Mutating a minibinder against an Lrp/AsnC family regulator

The target is an Lrp/AsnC family transcriptional regulator from Actinomycetota.

Target sequence: MERTYILVQTSLGKAASAAALVSGIQGVVRSDDVTGPYDVIVTAEAESVHLLGQIVARIQAVEGVTRTHACPVPKGHRHGNGGHVGLDPSAECEG

Starting binder sequence: SIEELLEEAYRLIEEVPEHLRELFEEMVEAAKLYRDNEERMRRFLRIIREILRGIVERQRAAQ

The two are predicted to dock like this:
């Protein structure tokens, strides 16, 4: 089971409604409206990078969602000697 | 530095609404799991910091 944090930007005023809608998507553990460079933090669990991609696509389809950025969490060091795994569907974390 | 980012994150976590504290504590712990990639760890911690700052600033503006 892969845990990932999906950082979501929404249209102005849509953070709370998007968070509520996202919380109903299968695989989403919690969804919290926040402030700052992102508007919603989605905590998701998936069995694979492929299934994670499906969750992200469903989040992207939610009304008001404009951008997503997935930040997969390594479970300990499941790819510590293999390098980068599980690409985000759109962009790397903003620096 | 990573140490400075961690210190600021933990300080800000104490000021956010209680229902978000566990989330951000878990996110900070998750960031530490990138220890084989300090640039990715720093980048994630900076994002966490900016979100935390935004929440605290919104709370202050509402008071």
């Amino acid at each position: 089971m892969e845990r990932t944090y999906i950082l979501v930007q929404t249209s102005l005023g849509k953070a709370a409604s998007a968070a509520a809608l996202v919380s109903g998507i299968q695989g989403v553990v919690r969804s919290d409206d926040v402030t700052g460079p992102y508007d919603v933090i989605v905590t998701a669990e998936a069995e694979s990078v492929h299934l994670l991609g499906q969750i992200v696509a469903r989040i992207q389809a939610v009304e008001g969602v404009t951008r997503t950025h997935a930040c997969p969490v390594p479970k300990g060091h499941r790819h510590g000697n293999g390098g980068h795994v599980g690409l985000d569907p759109s962009a790397e974390c903003e620096g | 530095s990573i140490e400075e980012l961690l210190e600021e994150a933990y300080r800000l976590i104490e000021e956010v609404p209680e229902h978000l504290r566990e989330l951000f504590e878990e996110m900070v712990e998750a960031a530490k799991l990138y220890r084989d990639n300090e640039e990715r760890m720093r980048r994630f911690l900076r994002i966490i910091r900016e979100i935390l700052r935004g929440i605290v600033e919104r709370q202050r503006a509402a008071q």

No experiment stands behind these structures or binding outcomes; all are computed predictions.

Round 1. Computed for N37M+R43E: much weaker binding to the target. In the starting binder, loop residue N37 has no steady target contact, while R43 in helix 3 forms a salt bridge with target E92 and rests against target E94. The mutant cannot be placed on the target with confidence. Reversing a charge beside acidic residues could hurt, as could changing the loop, but neither mutation can be singled out.

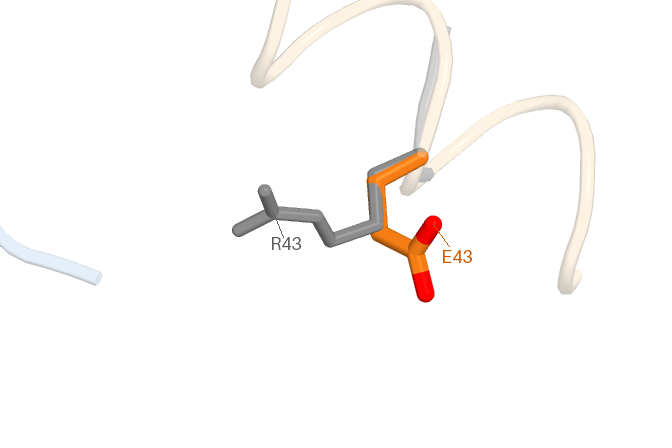
R43E, with the old binder laid onto the new pose, the old side chain gray and the new one orange; target residues, blue in close-ups, are too distant to be drawn here. In every panel, a dashed line is a polar contact in that particular model; the text goes by what most predictions agree on, which may be fewer bonds.

Round 2. Once E25R+R43E+V56I is made, the predicted interaction is strengthened. Binder positions 25 (helix 2) and 56 (helix 3) make no steady target contact before or after, and E43 gives up its predecessor's salt bridge to sit near the like charge of target E94. Binder I51 gains target Y38, while binder L23 loses target R30. These contacts do not readily explain the gain, though R43E is evidently tolerable in this combination. All three mutations enter the parent sequence, the best design so far and the basis for the next round.

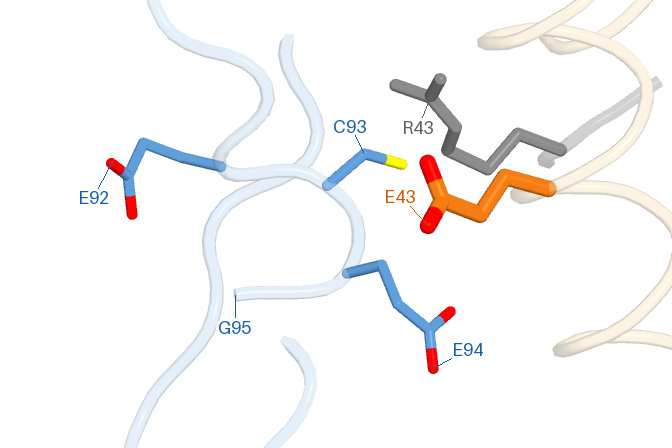
R43E beside target E92, C93, E94 and G95.

Round 3. The binder with L23W+R40N+F44Y should bind far less avidly than the parent sequence. In the parent, L23 in helix 2 nestles against target strand residues Y5, D32 and I41. In helix 3, R40 hydrogen-bonds to the backbone of target S90, and F44 lies against target C71. No reliable pose emerges for the mutant. Tryptophan may be too bulky for the leucine's place, but the other mutations could contribute.

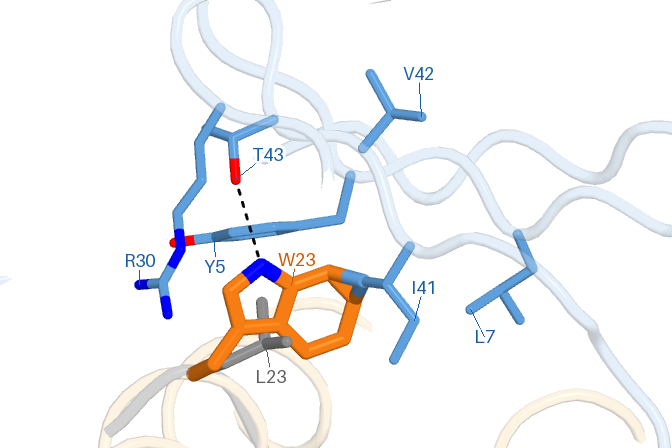
L23W, with the old binder laid onto the new pose, among target Y5, L7, R30, I41 and T43.

Round 4. Computed for L23S+I47V+R58E: much weaker binding. Serine removes most of binder L23's nonpolar surface, and valine shortens I47, the helix 3 residue that meets target L7 and Y38. Binder R58, further along that helix, only grazes target T35 in the parent. The mutant's placement is uncertain, so lost hydrophobic packing is a plausible cause at most.

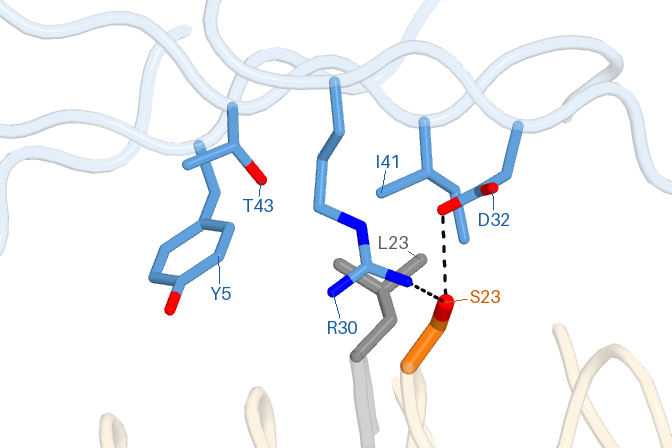
L23S with target Y5, R30, D32, I41 and T43.

Round 5. Once F44V is made, the modelled interaction is severely undermined. The binder's phenylalanine reaches target C71, whereas valine finds no steady partner. Because the mutation stands alone, the loss belongs to position 44. Being hydrophobic is apparently not enough here: the side chain also needs reach.

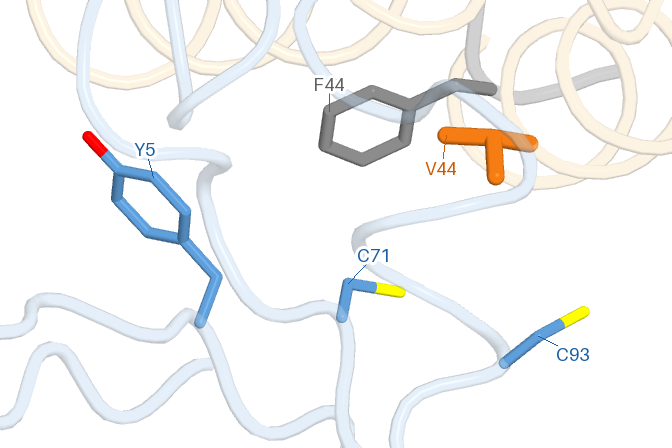
F44V with target Y5, C71 and C93.

Round 6. The binder with A9V+R40Q+I48V is expected to bind less avidly than the parent sequence. Binder Q40 lacks the hydrogen bond to target S90, and binder I47 loses touch with target L7. Positions 9 (helix 1) and 48 (helix 3) have no steady target contact in either form, so any effect of theirs may come through the packing of the binder's own helices.

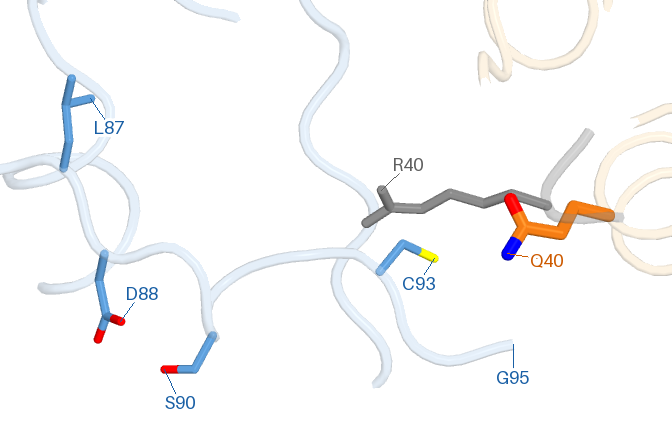
R40Q with target L87, D88, S90 and C93.

Round 7. Computed for R40K+F44Y: weaker binding. Lysine keeps the positive charge at binder position 40 but not the bond to target S90. Binder Y44 still meets target C71, and binder E26 gains a hydrogen bond to target Y5. The added hydroxyl at position 44 may suit a nonpolar spot poorly, although the two mutations cannot be separated.

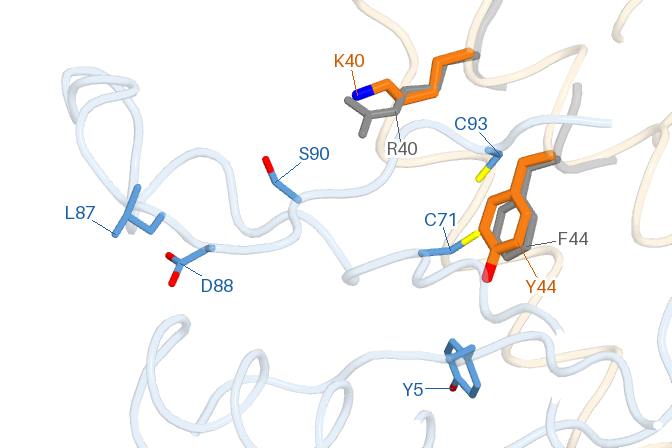
R40K+F44Y with target Y5, C71, D88 and S90.

Round 8. Once Y34F+E43R is made, the predicted interaction is undermined. Binder loop residue Y34 leans on target P74 and hydrogen-bonds to the backbone of target P72. Phenylalanine, lacking the hydroxyl, keeps only the packing. The restored binder R43 does not recover its salt bridge, though binder L23 regains target R30. The missing hydrogen bond is a reasonable suspect, but the reversion may matter too.

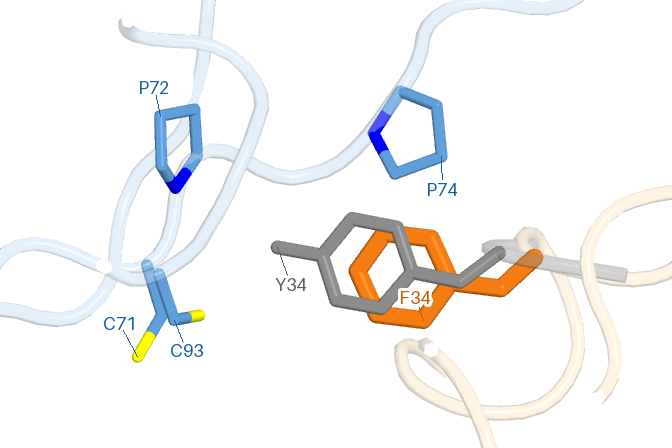
Y34F with target C71, P72, P74 and C93.

Round 9. The binder with R40V+F44W is predicted to bind less avidly than the parent sequence. Binder W44 keeps target C71 and also reaches target L7, while V40 drops the bond to target S90. The larger ring's extra contact brings no net benefit in this pair, and either mutation could carry the cost.

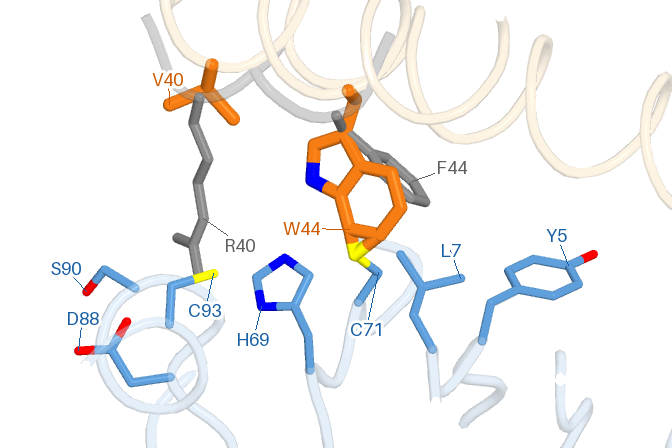
R40V+F44W with target Y5, L7, H69, C71 and S90.

Round 10. Computed for N37D+R40V: weaker binding. Binder position 37 still has no steady partner, V40 again lacks the bond to target S90, and binder I47 slips off target L7. Valine branches close to the backbone and is a poor helix former, which might unsettle helix 3, but the loop's new charge is another candidate.

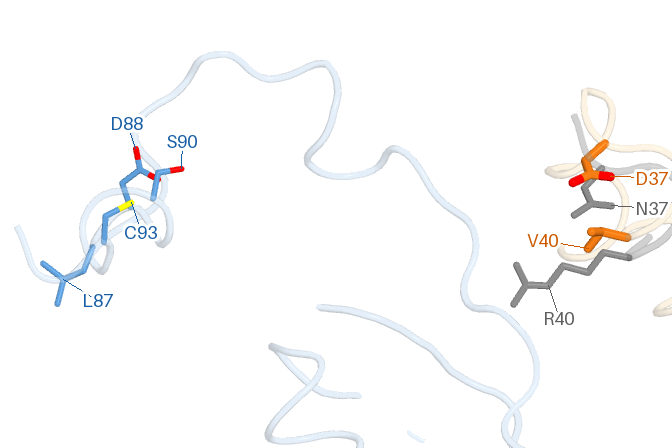
N37D+R40V with target L87, D88, S90 and C93.

Round 11. Once R58K is made, the predicted interaction stays about as it is in the parent sequence. Arginine and lysine both just brush target T35, so exchanging one long, positive side chain for another seems to change little in this setting. The parent keeps R58.

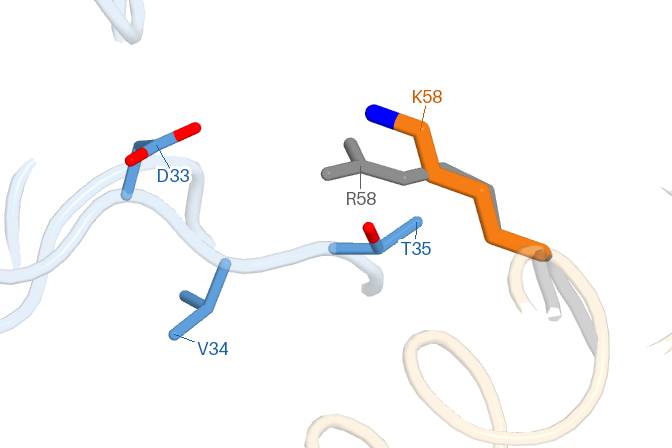
R58K with target D33, V34 and T35.

Round 12. The binder with E50D+I55T is expected to bind far more avidly than the parent sequence. Both positions lie in helix 3. Binder D50 rests on target P37, as the glutamate does. At position 55, packing against target V34 gives way to a hydrogen bond to the backbone of target T35, and binder R58 gains its own hydrogen bond to T35. This target loop appears to favor polar partners, though the shorter side chain at position 50 may share the credit. Both mutations join the parent sequence.

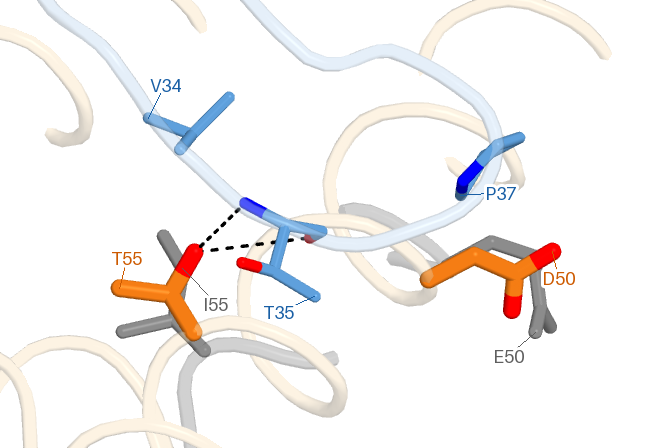
E50D+I55T with target V34, T35 and P37.

Round 13. Computed for L33Y+I51H: much weaker binding. In helix 2, binder Y33 keeps target P74 and adds packing and a backbone hydrogen bond at target G76. In helix 3, H51 retains the isoleucine's contacts with target V34, P37, Y38 and I41, adds target G36 and bonds to the backbone of Y38. However, binder I47 loses target Y38, and binder T55 loses its bond to target T35. Placing a polar ring in a largely nonpolar patch may cost more than the new bonds repay, although I51H is not tested alone.

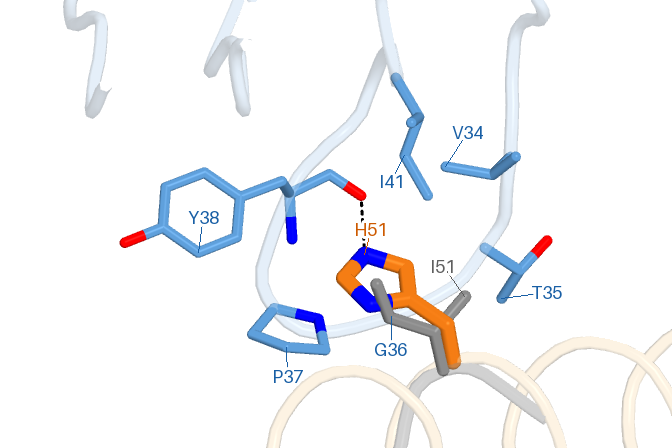
I51H, with the old binder laid onto the new pose, among target V34, G36, P37, Y38 and I41.

Round 14. Once Y34F+R40M is made, the modelled interaction is weakened. Binder F34 again holds target P74 but cannot bond to target P72. Binder R40, which in the current parent lies against target P89, becomes a methionine that only skims target D88. Both designs containing Y34F lose the same bond and fare worse, which suggests, without proving, that the hydroxyl matters.

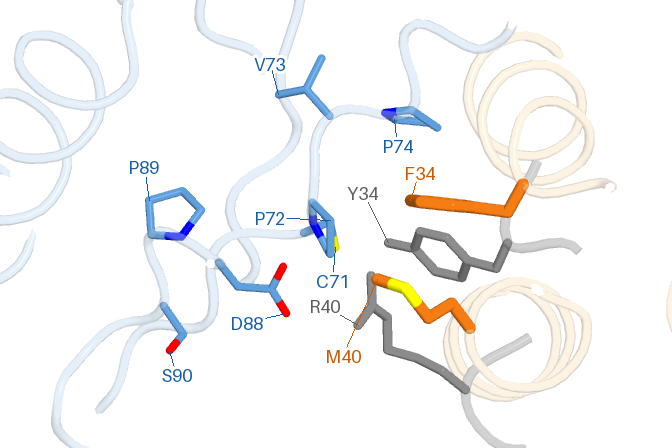
Y34F+R40M with target P72, P74, D88 and P89.

Round 15. The binder with A30V+G54M is predicted to bind less avidly than the parent sequence. In helix 2, V30 adds target Y5 to the alanine's contact with target V73, and binder E26 gains a hydrogen bond to Y5. In helix 3, M54 presses on target T35 and G36, which glycine scarcely reaches. Meanwhile, binder R58 loses its salt bridge with target D33 and its hydrogen bond to target T35. The added bulk may be displacing useful polar contacts.

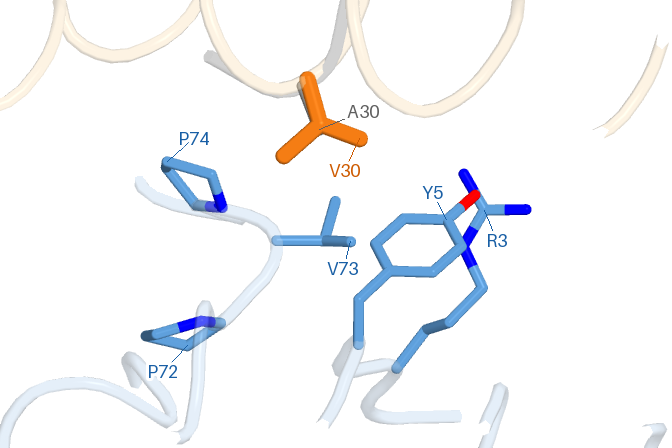
A30V with target R3, Y5, P72, V73 and P74.

Round 16. Computed for L23M+R58Y: weaker binding. Binder M23 keeps target R30, D32 and I41 but loses target Y5. In this parent, R58 is well engaged, with a salt bridge to target D33, hydrogen bonds to target T35 and the backbones of target D33 and V34, and packing against V34 and T35. Tyrosine retains only the packing on T35. Either loss could account for the result.

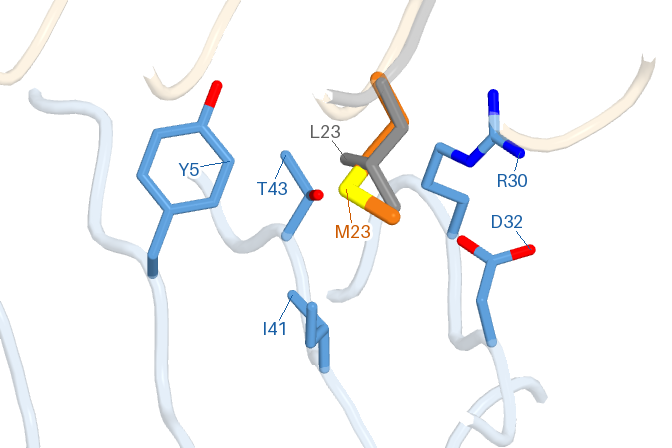
L23M with target Y5, R30, D32, I41 and T43.

Round 17. Once R40A is made, the predicted interaction is strengthened. The binder gives up its contact with target P89, and alanine finds no replacement, so these contacts do not explain the gain. Alanine's small size and preference for helices may help. The result also cautions against blaming earlier setbacks simply on losing R40, since each of those designs carries other mutations. R40A is kept.

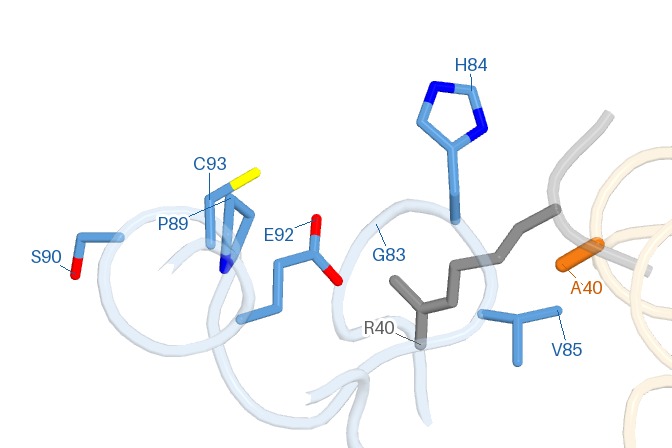
R40A with target H84, V85, P89, S90 and E92.

The best design overall carries E25R+R40A+R43E+E50D+I55T+V56I. It has a confidently modelled interface and is predicted to bind far better than the starting binder.

Final binder sequence: SIEELLEEAYRLIEEVPEHLRELFREMVEAAKLYRDNEEAMREFLRIIRDILRGTIERQRAAQ

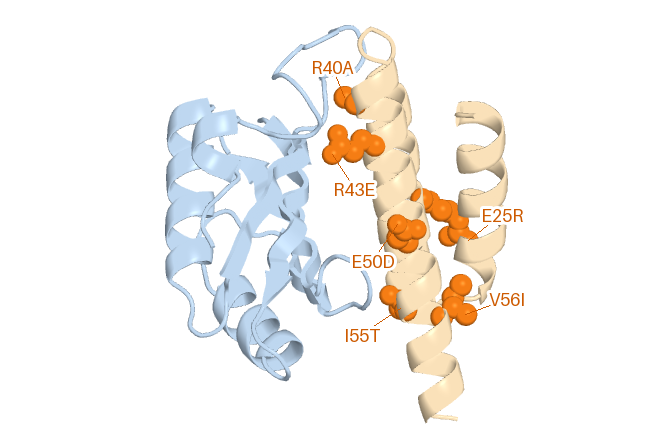
The whole final complex, with the target pale blue, the binder pale orange and the side chains that differ from the start as orange spheres.

The predictions favor a binder that lays well-fitted hydrophobic side chains across the target's strands and neighboring loops. From helix 2, L23, F24, M27 and A30 together cover target Y5, I41 and V73. From helix 3, F44 reaches target C71, I47 meets target L7 and Y38, and I51 sits among target V34, P37, Y38 and I41. The evidence is most direct at position 44, where phenylalanine does far better than valine.

Around this core, the predictions favor polar groups that pair with the target's backbone and charges. Binder Y34 offers a hydroxyl to target P72, and binder T55, introduced together with D50, offers one to target T35. Binder R58 pairs with target D33, and binder E26 with target R3. Binder H19 and D36 also hydrogen-bond to target R30 and H79, respectively, though neither is varied. Position 40 does well as alanine, with no steady target contact.

The predictions argue against shrinking binder F44 and, less certainly because the mutations come in groups, against replacing L23, removing the Y34 hydroxyl, putting histidine at position 51, enlarging positions 30 and 54, or giving up the positive charge at position 58. They favor preserving the existing packing and hydrogen bonds over adding contacts at their expense.